# Editing a minibinder against CcmA

The surface covered by this binder lies toward the C-terminal end of CcmA, a cell shape determination protein from the Patescibacteria group. It consists of short, largely hydrophobic strands and the loops between them. All structures and binding outcomes here were predicted by computer, not measured.

Target: MAMIINIWPLNEVGMLFKSERQKNIEGVDTIIGPTVSVEGNFKGDGNIIVEGEVKGNLKTKGYLKATESSNIIANITAGSAEIAGQLIGNAKIKENLDIKESALIQGDIETGMITVAYGAVINGNLKMKGGAVEKASEVIGEAGEEKK

Starting binder: GYRELPIPENTLRSLSPEEVEEARRIARRLMREPPGPDAVVALRRDEDGNVVAGYADDIDPEDARAYAIALLYGLRQ

Every edit was made in the 77-residue binder, and residues numbered above 100 belong to the target. The starting design served as the initial running best.

## Around Val116 and Tyr118

The first mutant carried L71F, in the binder's third helix, where leucine rested against target Val116. It was predicted to bind far worse and had no reliable placement on the target. A rigid aromatic ring may not have fitted the space that leucine filled.

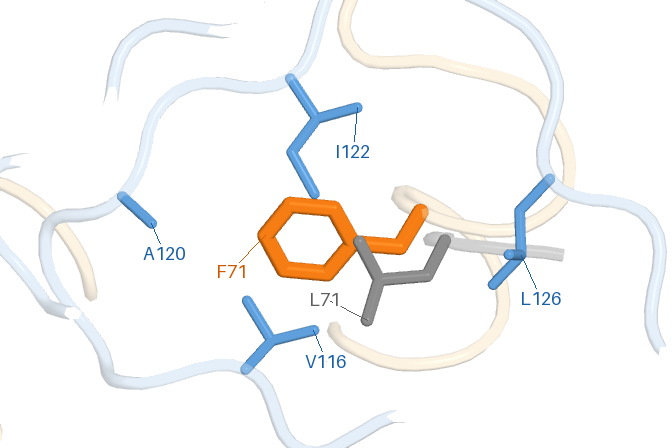
L71F near Val116, Ala120, Ile122 and Leu126, with the old side chain gray, the new one orange and target residues blue. In every panel, a dashed line is a polar contact in that particular model; the discussion ignores those that don't recur across predictions.

P34M, A39L and E47P changed three loop residues. Pro34 touched Tyr118 and Gly119, Ala39 lay against Tyr118 and shared a backbone hydrogen bond with it, and Glu47's backbone bonded to Lys135. Predicted binding was much worse, with no dependable pose. Moving prolines in or out could have reshaped the loops.

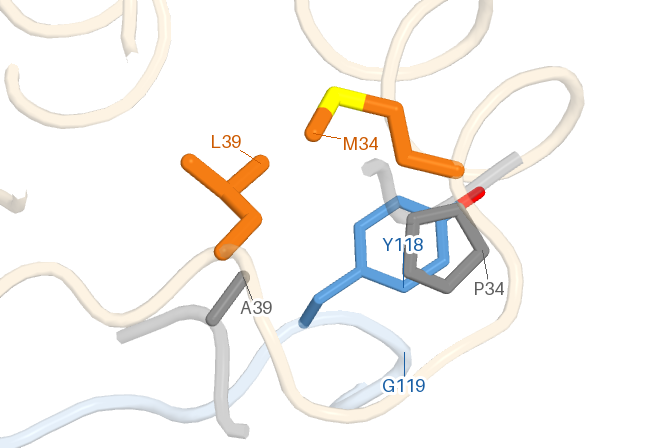
A39L and P34M beside target Tyr118 and Gly119.

L30K replaced a second-helix leucine that leaned on Tyr118. The mutant was predicted to bind about as well as the running best and was not kept. Lysine still met the tyrosine, probably through its hydrocarbon stem, while Glu47's bond to Lys135 disappeared.

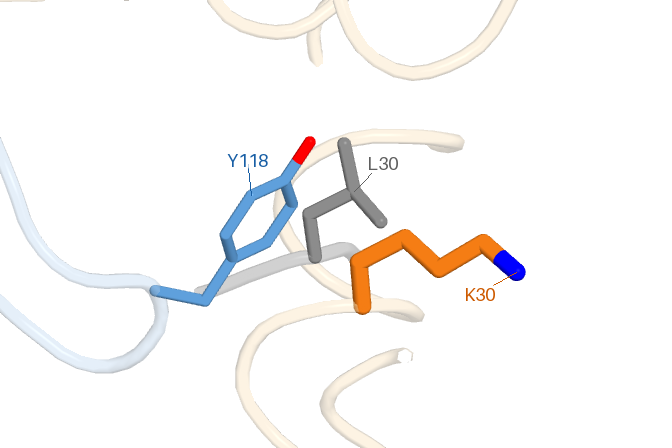
L30K beside target Tyr118.

## The binder's strands and their neighbors

E4R reversed a charge in the first strand, where glutamate had no lasting target contact. Predicted binding hardly changed, and the edit was dropped. Arginine only grazed the target's Ile5 and Trp8, and binder Leu75 lost its backbone bond to Gly124. The position seemed peripheral.

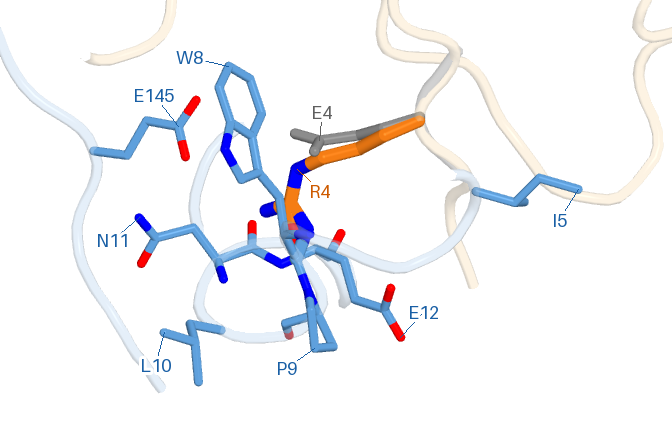
E4R near target Ile5 and Trp8, with the old binder laid onto the new pose.

M31Y, R45W and L71G came together. Met31 brushed the stretch from Tyr118 to Ile122, and Leu71 met Val116. Arg45, in the second strand, hydrogen-bonded to the backbone of Met128 and Lys129 and lay along Met128, Gly130 and Gly131. This mutant was predicted to bind far worse and could not be placed with confidence. Tryptophan could not reproduce arginine's fan of hydrogen-bond donors, and glycine removed a hydrophobic side chain, so either may have hurt.

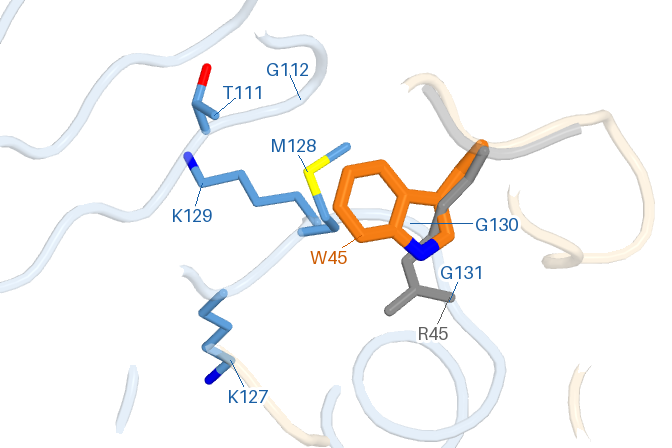
R45W near target Met128 to Gly131, laid onto the earlier pose.

A42I enlarged a second-strand residue facing Thr115. It was predicted to bind about equally well and was not retained. Isoleucine also reached Met113, and binder Tyr67 gained a bond to Tyr118's backbone, but Ile59 left Tyr118 and Leu75 lost its bond to Gly124. Gains and losses may have cancelled.

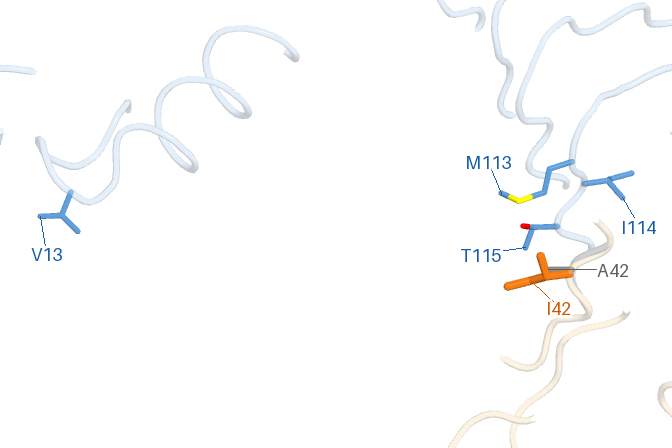
A42I beside target Met113, Ile114 and Thr115.

L30V, R45Q, I59A and L71I altered two Tyr118 contacts (Leu30 and Ile59), the arginine bonded to Met128 and Lys129, and the leucine against Val116. The mutant was predicted to bind worse, and its pose was uncertain. Three side chains became shorter, which plausibly loosened the fit.

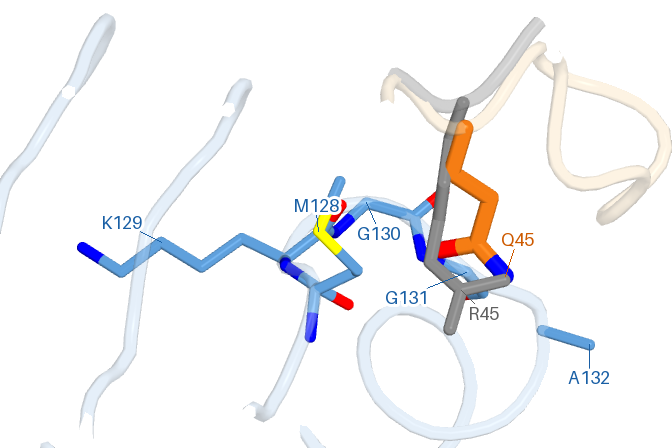
R45Q near target Met128 to Ala132, laid onto the earlier pose.

## The rim of the interface and the third helix

Y2L, A39S and A64D replaced Tyr2, which had no consistent target contact, Ala39, backbone-bonded to Tyr118, and Ala64, which skimmed that tyrosine from the third helix. Binding was predicted to be much worse, and no trustworthy complex emerged. A partly buried charge at position 64 was one possible cause.

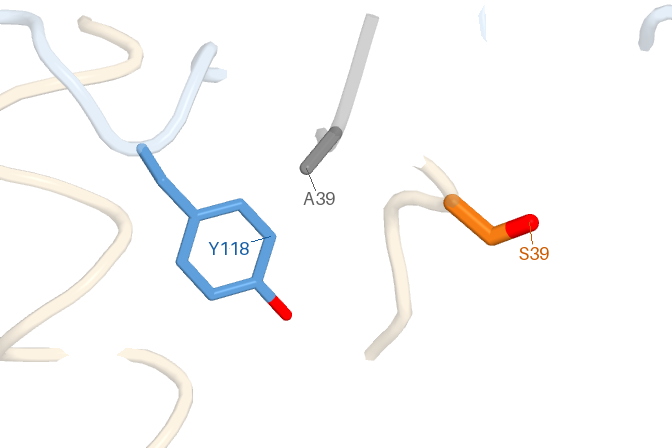
A39S beside target Tyr118, laid onto the earlier pose.

E4T, R45F, D63V and L75N followed. Glu4 and Asp63 did not regularly meet the target, whereas Arg45 bonded to Met128 and Lys129, and Leu75 to Gly124. The prediction was for far worse binding, without a settled pose. Phenylalanine could not donate arginine's side-chain hydrogen bonds, though the other edits may also have mattered.

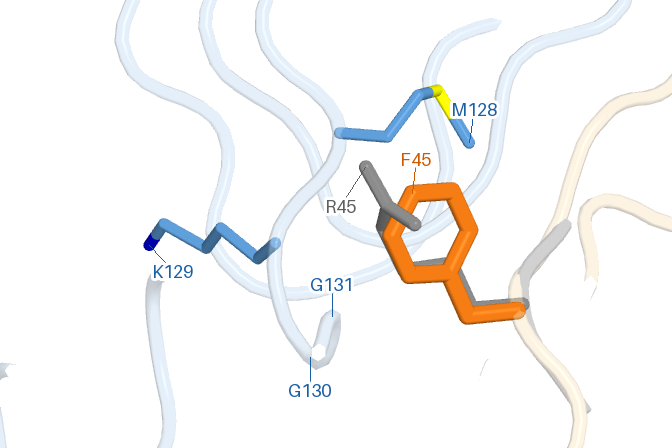
R45F near target Met128 to Gly131, laid onto the earlier pose.

L30Y, P35Q, I59L and L71A changed three residues surrounding Tyr118 and the leucine against Val116. This mutant was predicted to bind far worse, its position unresolved. Alanine may have left a cavity while the other edits disturbed the tyrosine's surroundings.

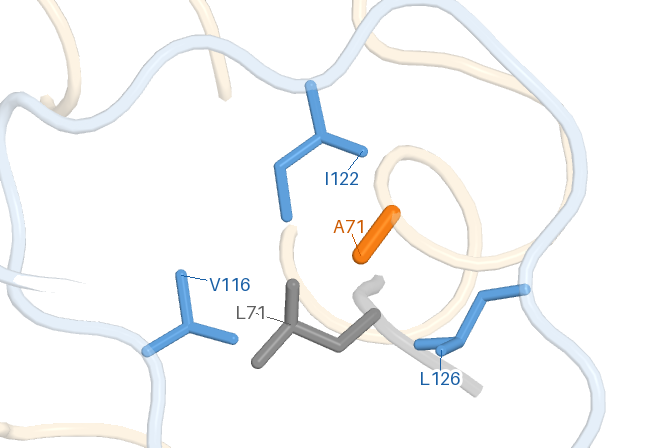
L71A near target Val116, Ile122 and Leu126.

V41L, A64W and L72F enlarged three side chains. Val41, in the second strand, shared a backbone bond with Val116 and touched Tyr118. Ala64 lightly met Tyr118, as Leu72 did Leu126 and Met128. The combination was predicted to bind much worse and gave no credible pose, perhaps because the total added bulk crowded the interface.

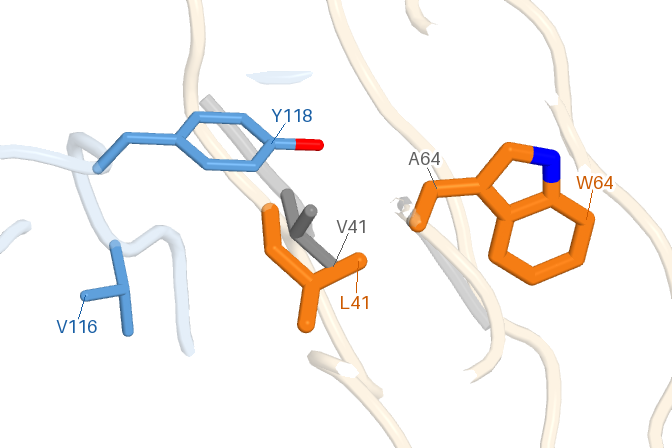
V41L and A64W near target Val116 and Tyr118, laid onto the earlier pose.

A39G, Y67R and G74L replaced the alanine bonded to Tyr118, a third-helix tyrosine lying against Val116 and Tyr118, and a loop glycine that brushed Gly124 and Asn125. Predicted binding was far worse, with no reliable arrangement. Arginine likely suited the hydrophobic patch poorly, and exchanging glycines could have altered both loops.

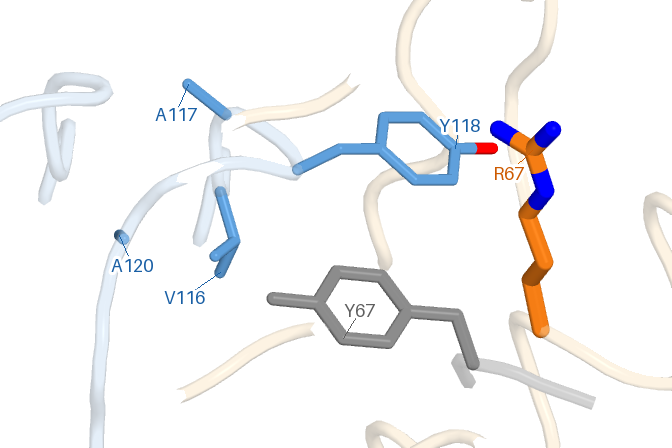
Y67R near target Val116, Tyr118 and Ala120, laid onto the earlier pose.

## The second strand and the loop around Tyr118

V41L was then tried alone, at the valine that bonded to Val116 and touched Tyr118. It was predicted to bind far better and became the running best. Leucine kept both interactions, while Ala42's contact with Thr115 and Ile59's with Tyr118 faded, so the contacts did not explain the gain. The longer side chain may have filled the space more snugly. The earlier triple mutant's loss thus pointed to A64W, L72F or the combination.

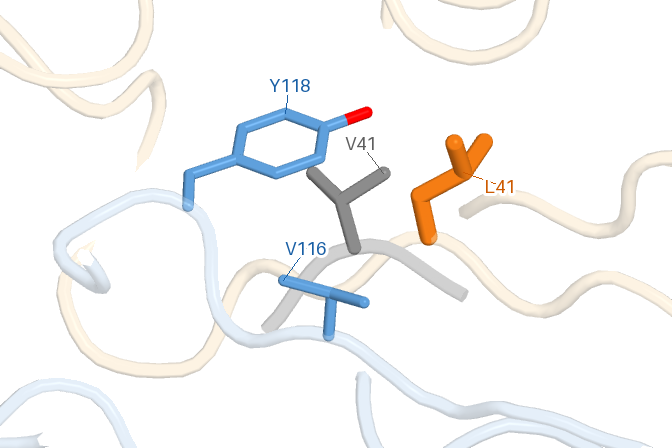
V41L beside target Val116 and Tyr118.

G1F, R13N, L41W and R44V were added to that design. Gly1 and Arg13 had no stable target contacts, Leu41 met Val116 and Tyr118, and Arg44 lay against Met113. The mutant was predicted to bind far worse and lacked a convincing pose. Tryptophan may have overfilled a space that suited leucine, although no mutant isolated it.

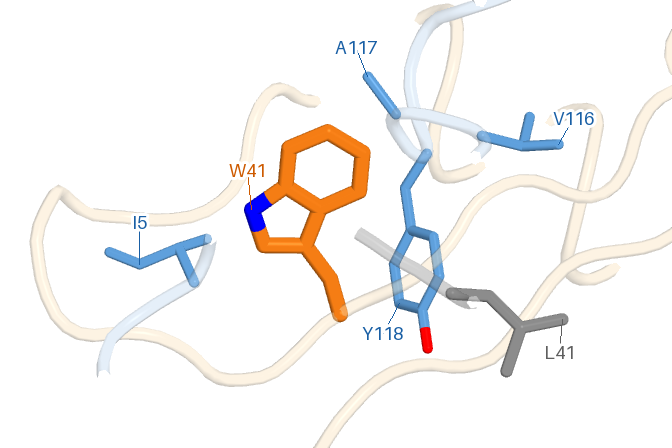
L41W near target Val116, Ala117 and Tyr118, laid onto the earlier pose.

M31Q, I59V and L75F came next. In the running best, Met31 rested on Val121, Ile59 only grazed Tyr118, and Leu75 loosely met Ile122, Asn123 and Gly124. This mutant was predicted to bind better, and all three edits were carried forward. Gln31 hydrogen-bonded to Ala120's backbone, Phe75 settled against Ile122 with a backbone bond to Gly124, and Val59 stayed marginal. Binder Tyr67 also bonded to Tyr118's backbone, and Leu71 regained contact with Val116. An amide by exposed backbone and a ring by a hydrophobic residue could both have helped.

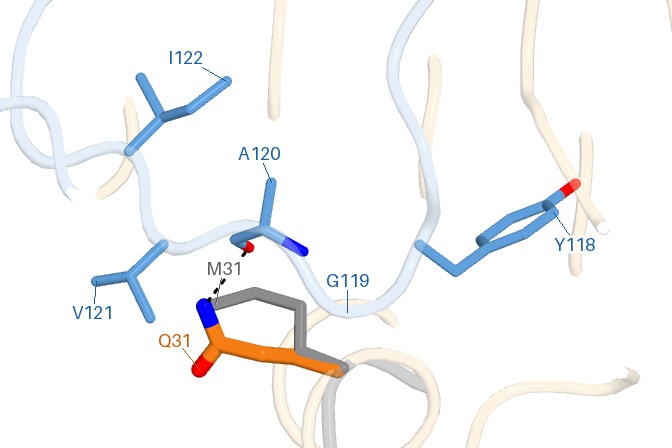
M31Q near target Gly119, Ala120 and Val121.

L12I, A39S, D60S and Y67F were made together. Leu12 and Asp60 had no persistent target contact, and Ala39 held its backbone bond to Tyr118. Tyr67 lay against Val116 and Tyr118 and bonded to the latter's backbone. Better binding was predicted, making this the running best. Ser39 kept alanine's interactions, Phe67 kept the packing without the hydrogen bond, and Val59 closed against Tyr118. Ile12 and Ser60 made no lasting contact. No single edit could be credited, but the hydroxyl at 67 appeared dispensable, and A39S seemed less likely to have caused the earlier loss with Y2L and A64D.

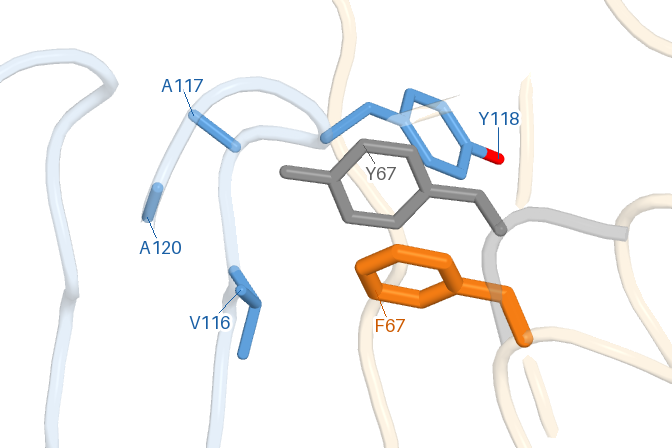
Y67F near target Val116, Tyr118 and Ala120.

## What the predictions favor on this surface

That mutant was the best overall, predicted to bind far better than the start and in a confident pose. It carried L12I, M31Q, A39S, V41L, I59V, D60S, Y67F and L75F.

Final binder: GYRELPIPENTIRSLSPEEVEEARRIARRLQREPPGPDSVLALRRDEDGNVVAGYADDVSPEDARAFAIALLYGFRQ

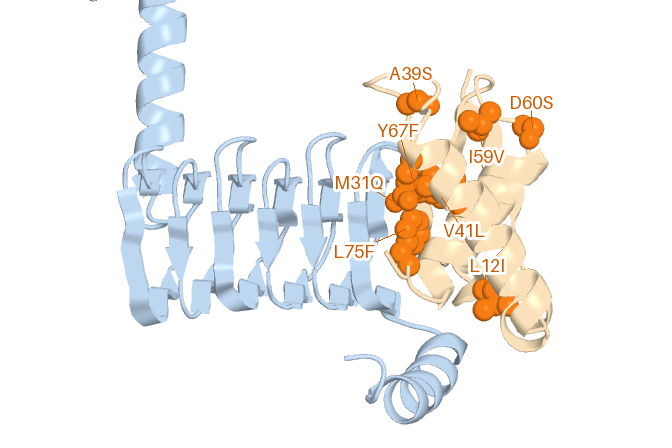
The final complex, with the target pale blue, the binder pale orange and the changed side chains as orange spheres.

The predictions favored a binder that paired with the target's strand, with backbone bonds from positions 39, 41 and 43 to Tyr118, Val116 and Ile114. Around Val116 and Tyr118 they favored hydrophobic side chains of fitting size: leucine at 41, the clearest single gain, leucine at 71 and an aromatic ring at 67, supported by positions 30, 35 and 59. Small residues suited 39. At the edges, the best design used glutamine at 31 and arginine at 45 to reach exposed target backbone, and phenylalanine at 75 to cover Ile122.

The predictions argued against phenylalanine at 71. Other replacements of Leu71, loss of Arg45, bulk or charge at 64, tryptophan at 41 and arginine at 67 also looked worth avoiding, though each was tested only alongside other edits.